# A minibinder against a DUF3574 protein

The target is a DUF3574 domain-containing protein from Actinomycetes, or possibly one domain of it: MLTRKTRSRIVASAAVLAVAAGTPQAYAALDGRPTPSSQAKSATVARGKPYINTRLYFGTGRPDGKPPVSDKQFLTFVDKHVTPKFPSGLTIQRGRGQWRDQDGRIGREGSYELSVLYPVSEARVHDADIEKIRSTYKRIFDQESVLRTDDNERADF

The starting design is a 73-residue minibinder: SDDYELIAIVIDKKGKTYLLYAEKDEDLPARKGYIVDENGKEYPVAVDEDYNLFMLEDNDEIDPDDLEMKLLN

Co-folded model of the target and the binder:
């Protein structure tokens, strides 16, 4: 099951599209990632401090007929690997991933979007944390990729 | 199996013991494996670099938060 969900294989040329080339907002609006102009947002609103909003998208399908990643399994992973690195908090939303496989069929799976905000001043440390989270999840749950997007935002807590 | 090695004894709060077998490559960010009870029933797991245990299938018998791991030399 998971290997047929070959996001990186399909996406690599993308499809028109590849995860690695950019953010795989590809199916809808791929070639956008925020430009340096998002750094000028302070000109429109003075409130808040500069933060990065990192979103991670976790697939749940697994190969060889194995059951998908359950809510309990996912939340245990977050408790052990994510929350300790981001004590200011995170938000999880459940969703559905969809794609077209090489046979032209629509693949579907449950997914999780996880959003963390951290100060720009802490970006180097949290980049390492996030990359470890991505690699560990892929290993534990047999995922080929965990999509990451980063936005510069002003945040006020 | 040749792909797995016995790395620990795992004990729950009731004193029930399991043997933990995991992949030999310690450089992996998480190692796949299984724990096996005294009756030979296997439960697929992963163990991370900090030796947190993740159940890879839901079950009613084992709560990983109740487990104590005793690593073998």
């Amino acid at each position: 099951m998971l290997t047929r969900k070959t996001r990186s294989r399909i996406v690599a040329s993308a499809a028109v599209l590849a995860v690695a080339a950019g953010t795989p907002q590809a199916y809808a609006a791929l070639d956008g990632r925020p430009t340096p102009s998002s750094q000028a947002k302070s000109a429109t609103v003075a409130r808040g401090k500069p933060y990065i909003n990192t979103r991670l998208y976790f697939g749940t399908g697994r190969p060889d007929g194995k059951p998908p990643v359950s809510d309990k399994q996912f939340l245990t992973f977050v408790d052990k690997h994510v929350t300790p690195k981001f004590p200011s908090g995170l938000t999880i939303q459940r969703g559905r991933g969809q794609w077209r496989d090489q046979d032209g069929r629509i693949g579907r799976e449950g997914s999780y979007e996880l959003s963390v905000l951290y100060p720009v001043s802490e970006a180097r440390v949290h980049d390492a944390d996030i990359e470890k989270i991505r690699s560990t999840y892929k290993r534990i749950f047999d995922q080929e990729s965990v999509l990451r997007t980063d936005d510069n935002e002003r945040a006020d807590f | 199996s040749d792909d797995y090695e016995l790395i620990a004894i795992v004990i729950d709060k009731k004193g029930k013991t399991y043997l933990l077998y995991a992949e030999k490559d310690e450089d992996l960010p998480a190692r796949k494996g299984y724990i096996v009870d005294e009756n030979g029933k296997e439960y697929p797991v992963a163990v991370d670099e900090d030796y947190n245990l993740f159940m890879l299938e839901d079950n009613d018998e084992i709560d990983p938060d109740d487990l104590e791991m005793k690593l073998l030399n």

The site spans two helical stretches of the target, Lys72 to His81 and Lys132 to Phe141, with loop residues including Arg62, Lys66, Pro67, Ser70 and Asp142. It mixes hydrophobic side chains with many basic ones, and the binder meets it with strands and loops.

All structures and outcomes here are computed, and none has been tested experimentally. Each mutant is compared with the baseline, the best design so far, which is initially the starting design.

## The contact with His81

With the binder swap Asp48→Glu, affinity for the target is predicted to decrease. Asp48, on the fourth strand, hydrogen-bonds to the target's His81 and rests against it. Glutamate keeps the charge, yet the mutant has no reliable pose, suggesting that one extra methylene misplaces the carboxylate.

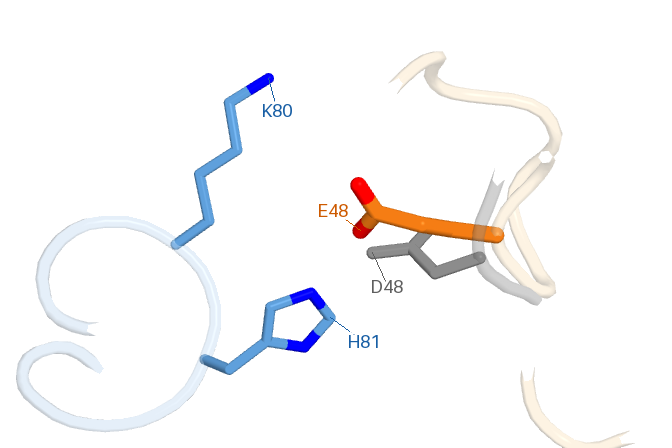
Asp48→Glu beside target Lys80 and His81, with the old side chain gray, the new one orange and target residues blue. These views use one predicted model apiece and draw its polar contacts as dashes; a bond that most other predictions lack is treated as absent in the text.

As a variant of the baseline, Asp48→Asn is predicted to be a much weaker binder. Asparagine keeps the length but loses the charge, and again the model cannot place the binder with confidence. The His81 contact seems to need both aspartate's reach and its carboxylate.

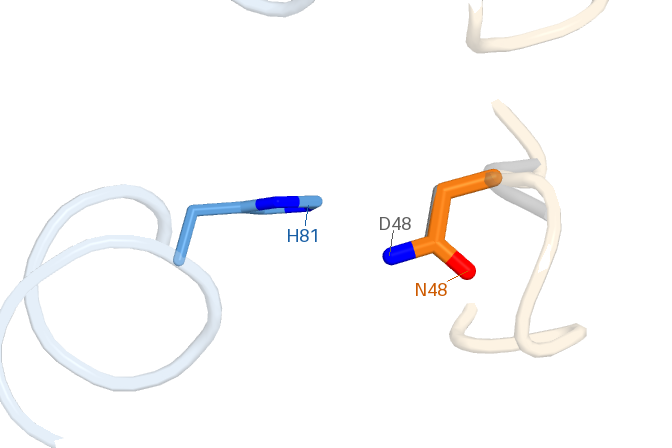
Asp48→Asn near target His81, with the mutant laid onto the baseline's pose.

## The loop at Pro67 and the surface around Ile140

The Glu57→Gln mutant is computed to bind about as strongly as the baseline. In the loop after the binder's fifth strand, Glu57 only grazes the target's Arg62, Pro67 and Gln73, while glutamine settles against Pro67. The charge appears to contribute little.

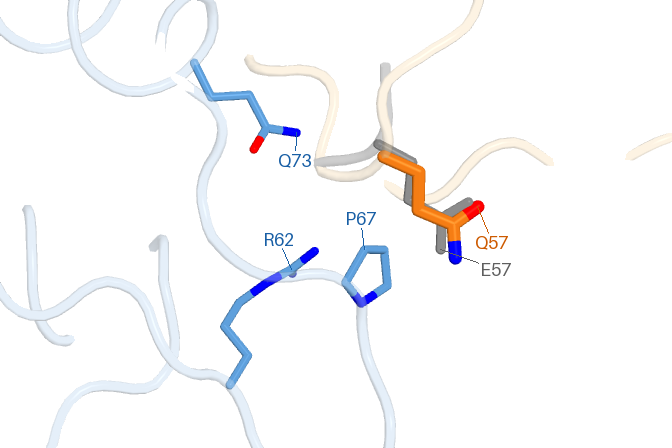
Glu57→Gln with target Arg62, Pro67 and Gln73.

With Ala46→Val, affinity is expected to fall. The methyl group of Ala46, on the fourth strand, lies against the target's Ile140. Valine offers more hydrophobic surface, but the pose becomes uncertain, perhaps because there is no room for a branched side chain.

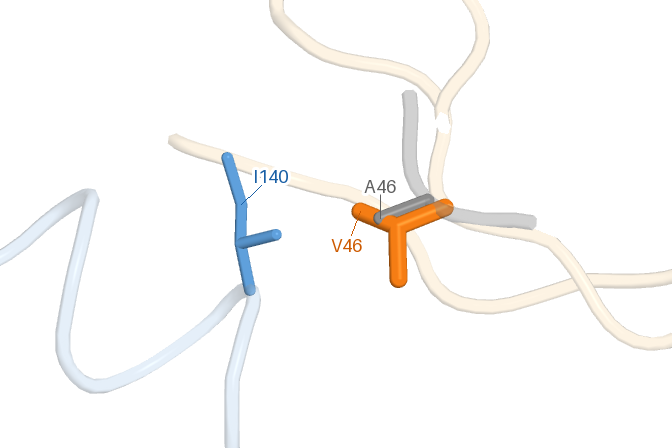
Ala46→Val beside target Ile140.

The double mutant Leu56→Ile/Asp58→Glu is a weaker binder in the prediction. Loop residue 56 keeps its backbone hydrogen bonds to the target's Arg62 and Gln73 but loses contact with Phe141. Glu58 retains aspartate's hydrogen bond to target Ser70 and adds packing there, while binder Lys32 stops packing against Arg139 and Ile140. This mutant alone cannot assign the loss to either swap.

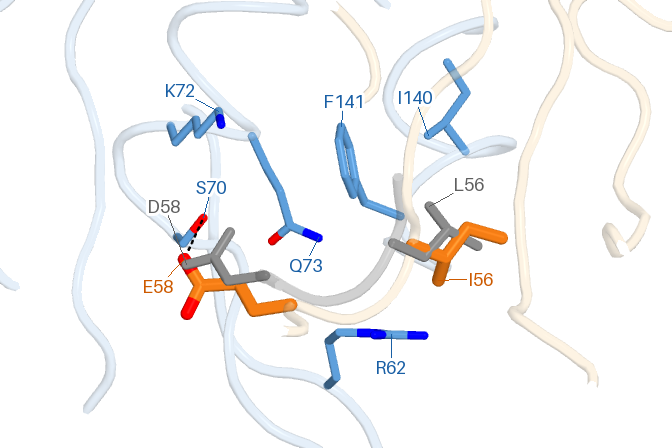
Leu56→Ile/Asp58→Glu among target Arg62, Ser70, Lys72, Gln73, Ile140 and Phe141.

The Lys32→Tyr mutant is predicted to bind far less strongly. From the third strand, Lys32 lays its aliphatic stem across the target's Arg139 and Ile140 and forms a salt bridge with Asp142. Tyrosine is bulkier and cannot supply that charge; either difference could explain why no dependable pose emerges.

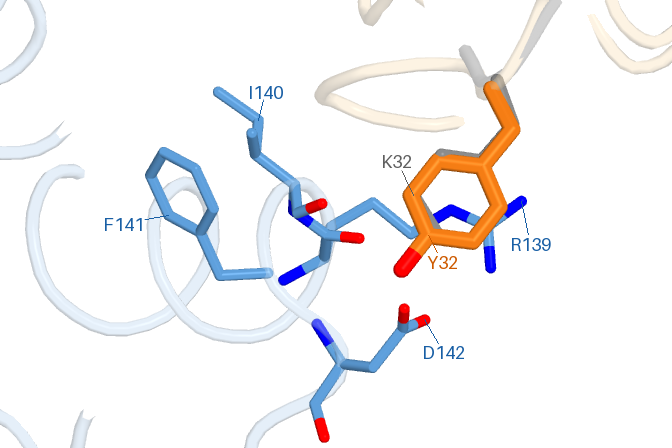
Lys32→Tyr laid onto the baseline's pose, near target Arg139, Ile140, Phe141 and Asp142.

## The strand and loop at Gln73

With Met55→Glu, computed affinity stays about level. Met55, on the fifth strand, hydrogen-bonds through its backbone to the target's Gln73. Glutamate gives up that bond for a salt bridge with Lys72, while binder Leu56 gains contact with Ile140 and Asp58 bonds to Gln73. The gains and the loss apparently cancel, and Met55 stays.

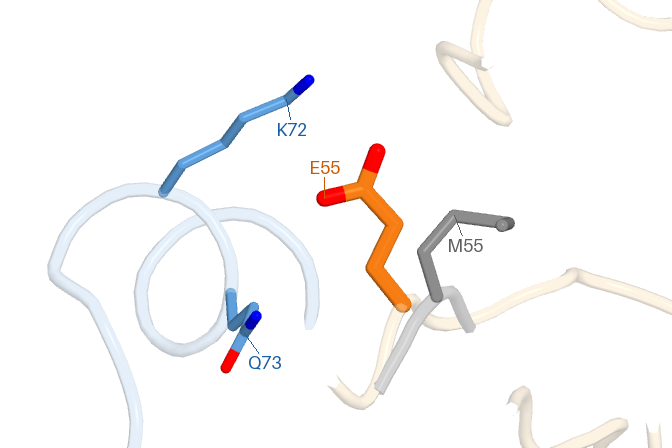
Met55→Glu with target Lys72 and Gln73.

Relative to the baseline, Met55→Lys is modelled as a weaker binder. The backbone bond to Gln73 survives, and binder Pro29 even gains contact with target Ser135. Since methionine and glutamate are both tolerated, the likely cause is a positive charge placed near the target's Lys72.

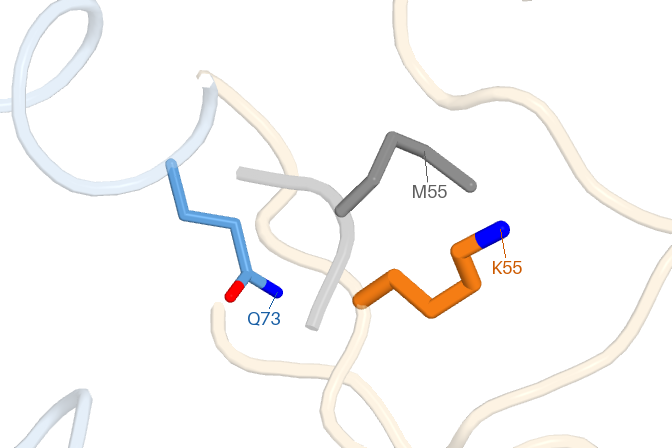
Met55→Lys beside target Gln73.

The single mutant Leu56→Ile is expected to bind less strongly. The backbone bonds to Arg62 and Gln73 persist and Pro29 reaches Ser135, but packing against the target's Phe141 disappears. Branching close to the backbone may suit this loop poorly, and this swap could account for the earlier Leu56→Ile/Asp58→Glu result.

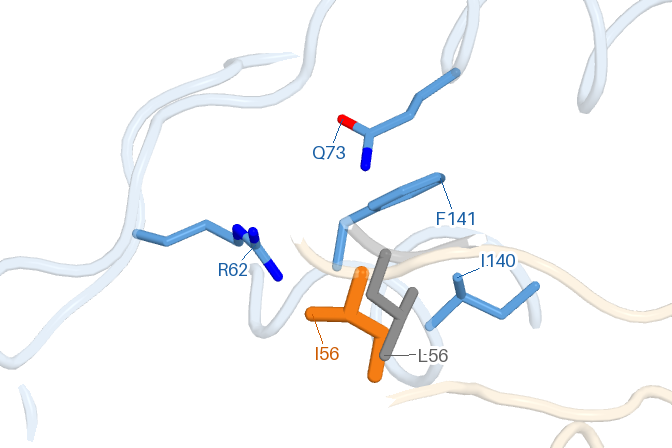
Leu56→Ile with target Arg62, Gln73, Ile140 and Phe141.

## Along the helix from Lys132

With Asp48→Glu/Glu49→Gln, predicted affinity drops sharply. In the baseline, Asp48 bonds to His81 and loop residue Glu49 forms a salt bridge with the target's Lys132. The mutant has no trustworthy pose. It fares worse than Asp48→Glu alone, which suggests that neutralizing position 49 adds a cost.

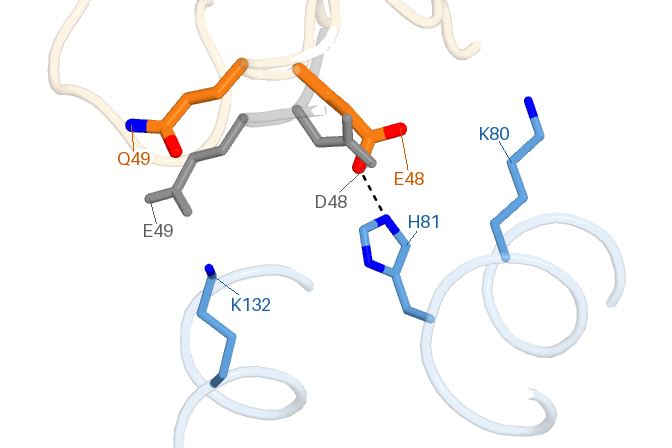
Asp48→Glu/Glu49→Gln near target Lys80, His81 and Lys132.

Ala46→Ile is computed to be a much weaker binder than the baseline. Alanine's close fit against Ile140 again gives way to an uncertain pose. The penalty grows from valine to isoleucine, as expected if space is limiting.

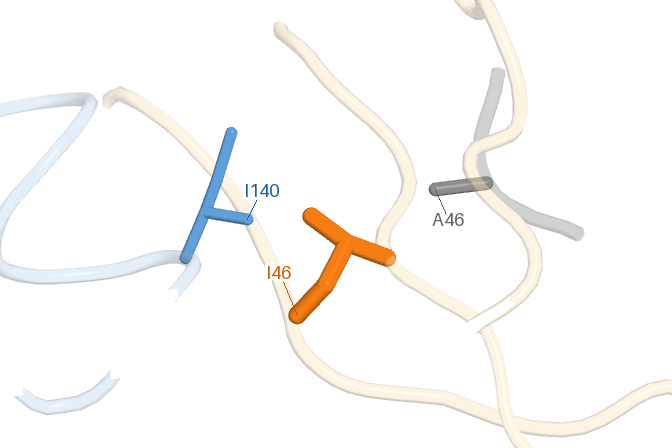
Ala46→Ile beside target Ile140.

The Pro29→Tyr mutant is predicted to bind about equally well. Proline, in a binder loop, rests on the target's Thr136 and Arg139, whereas tyrosine lies against Lys132 and Ser135. One patch of helix seems to substitute for another, and the baseline keeps proline.

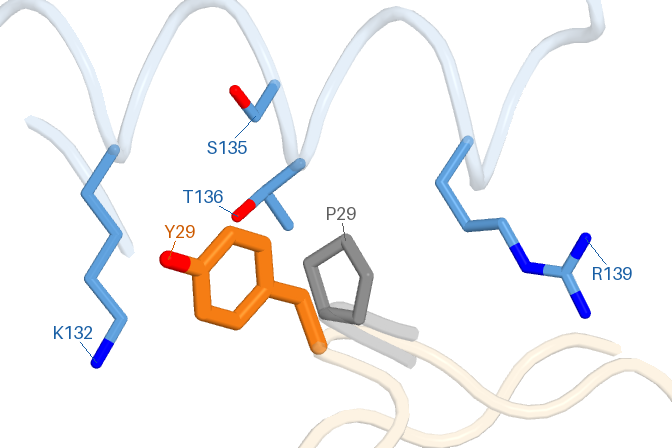
Pro29→Tyr with target Lys132, Ser135, Thr136 and Arg139.

## The rim and the loop at Lys66

With Asp65→Thr, affinity is expected to change little. Neither side chain at this binder loop position makes a lasting contact with the target, so removing the charge costs no direct interaction.

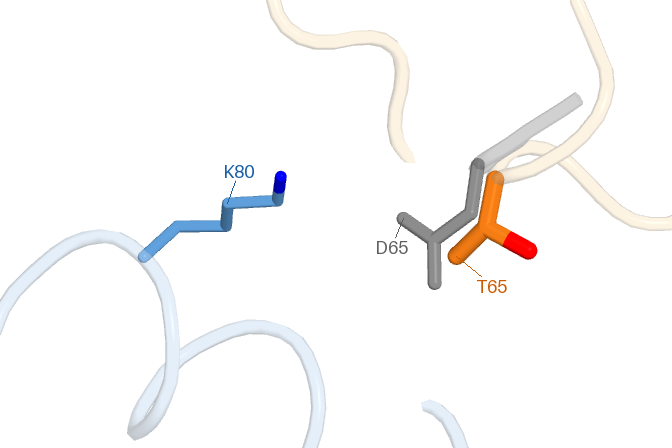
Asp65→Thr, with target Lys80 drawn.

Leu56→Glu is predicted to be a far stronger binder and becomes the new baseline. Position 56 keeps its backbone bonds to Arg62 and Gln73 but leaves Phe141 to lie against the target's Lys66. Binder Lys32 trades its packing on Arg139 and Ile140 for a hydrogen bond to the Ile140 backbone, and Pro29 gains Ser135. Isoleucine also loses Phe141, so that contact cannot by itself explain the outcomes here. More plausibly, a carboxylate suits the positive surroundings of Arg62 and Lys66.

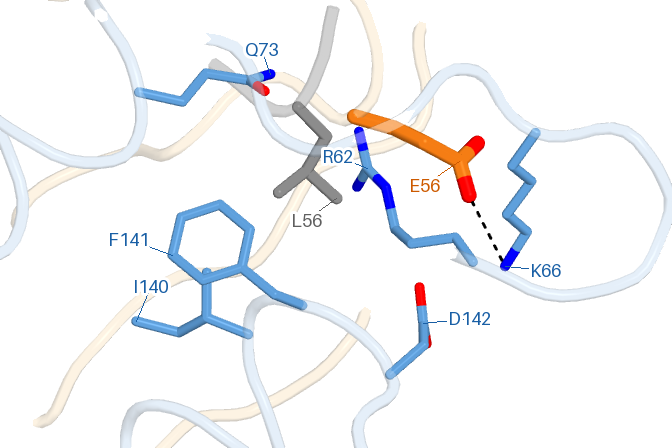
Leu56→Glu among target Arg62, Lys66, Gln73, Ile140, Phe141 and Asp142.

The Val10→Leu/Glu57→Asp mutant is computed to bind more strongly still, and both swaps join the baseline. Position 10, on the first strand, has no persistent target contact with either side chain, and Asp57 rests on Pro67 as glutamate did. Binder Phe54 gains contact with Phe141, while Glu56 loses its backbone bond to Gln73. These shifts do not clearly explain the gain, and neither swap can be credited separately.

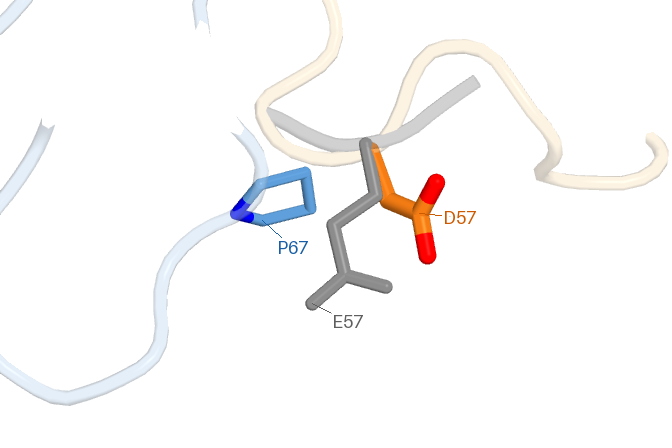
Glu57→Asp beside target Pro67, with the previous binder laid onto the new pose.

## Lys132 and the surface between the helices

With Glu49→Ser, modelled affinity declines. Short, neutral serine scarcely reaches the target's Lys132, so the salt bridge is gone, and binder Pro29 also loses contact with Arg139. As Asp48→Glu/Glu49→Gln suggested, an acid seems to matter here.

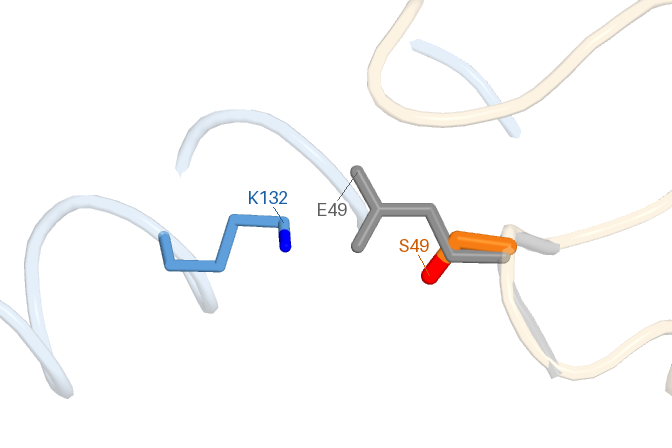
Glu49→Ser near target Lys132.

As a variant of the baseline, Phe54→Ile is expected to bind much more weakly. The Phe54 ring, on the fifth strand, touches the target's Thr76, Phe77, Ile140 and Phe141, bridging both helices. With isoleucine the model finds no convincing pose, suggesting that hydrophobicity is insufficient without a broad, flat ring.

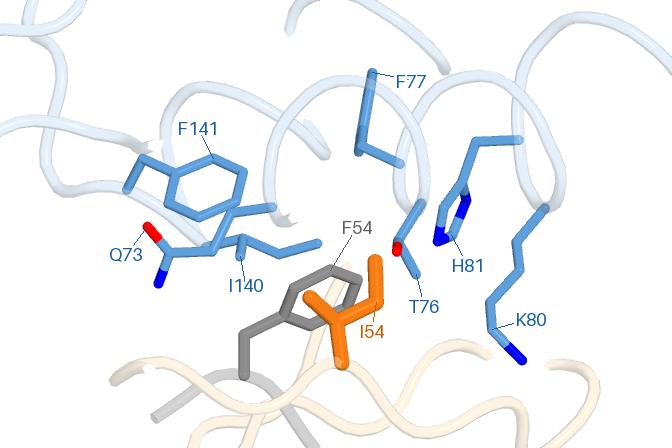
Phe54→Ile facing target Gln73, Thr76, Phe77, Lys80, His81, Ile140 and Phe141.

The Phe54→Trp mutant is predicted to bind more strongly, and it is carried forward. The indole keeps all of phenylalanine's partners and extends to Gln73 and Lys80, while binder Asn52 gains a hydrogen bond to Lys80. The larger ring appears to fill this surface more completely.

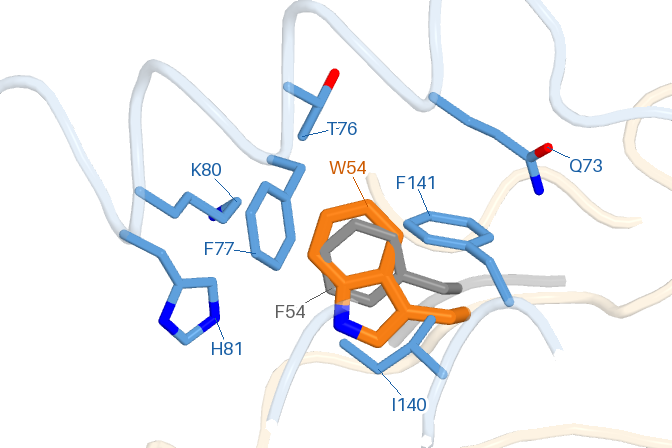
Phe54→Trp facing target Gln73, Thr76, Phe77, Lys80, His81, Ile140 and Phe141.

With Asp48→Met/Met55→Ser, computed affinity falls steeply. Methionine cannot reproduce aspartate's hydrogen bond to His81, and without a credible pose the fate of the backbone bond from position 55 to Gln73 is unknown. The other swaps at 48 make methionine the likelier cause, but serine's share is not isolated.

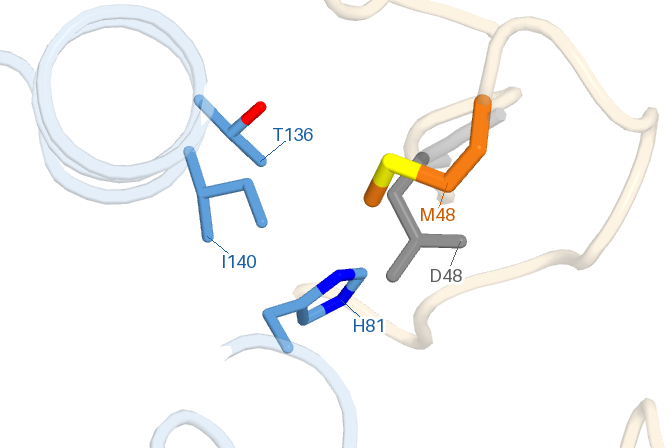
Asp48→Met near target His81, Thr136 and Ile140.

## What the target wants

The best design overall carries Val10→Leu/Phe54→Trp/Leu56→Glu/Glu57→Asp. It has a confidently modelled interface and is predicted to bind far more strongly than the starting design.

Its sequence is: SDDYELIAILIDKKGKTYLLYAEKDEDLPARKGYIVDENGKEYPVAVDEDYNLWMEDDNDEIDPDDLEMKLLN

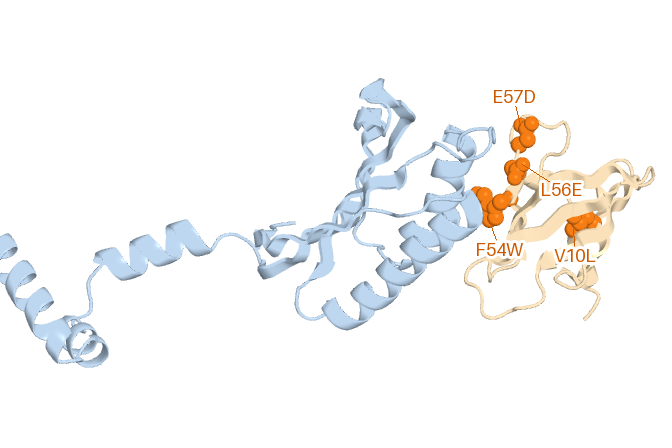
The final complex, with the target pale blue, the binder pale orange and side chains that differ from the start as orange spheres.

The predictions favor a large aromatic at binder position 54, tryptophan above phenylalanine, spanning the target's Phe77, Ile140 and Phe141. Nearby, they favor a small alanine at 46 against Ile140.

Around this center, they favor complementary charges: aspartate specifically at 48 for His81, glutamate at 49 for Lys132, and lysine at 32 for Asp142. Glutamate is preferred at 56, where the final model shows a salt bridge with Lys66 despite the like charge of nearby Asp142. The binder's Glu23 and Asp63 also pair with the target's Arg139 and Lys72, although neither was varied. Positions 29, 57 and 65 tolerate the alternatives tried.

The predictions argue against branched side chains at 46, isoleucine at 54 or 56, tyrosine at 32, a positive charge at 55, loss of the acid at 49, and even conservative replacements of Asp48.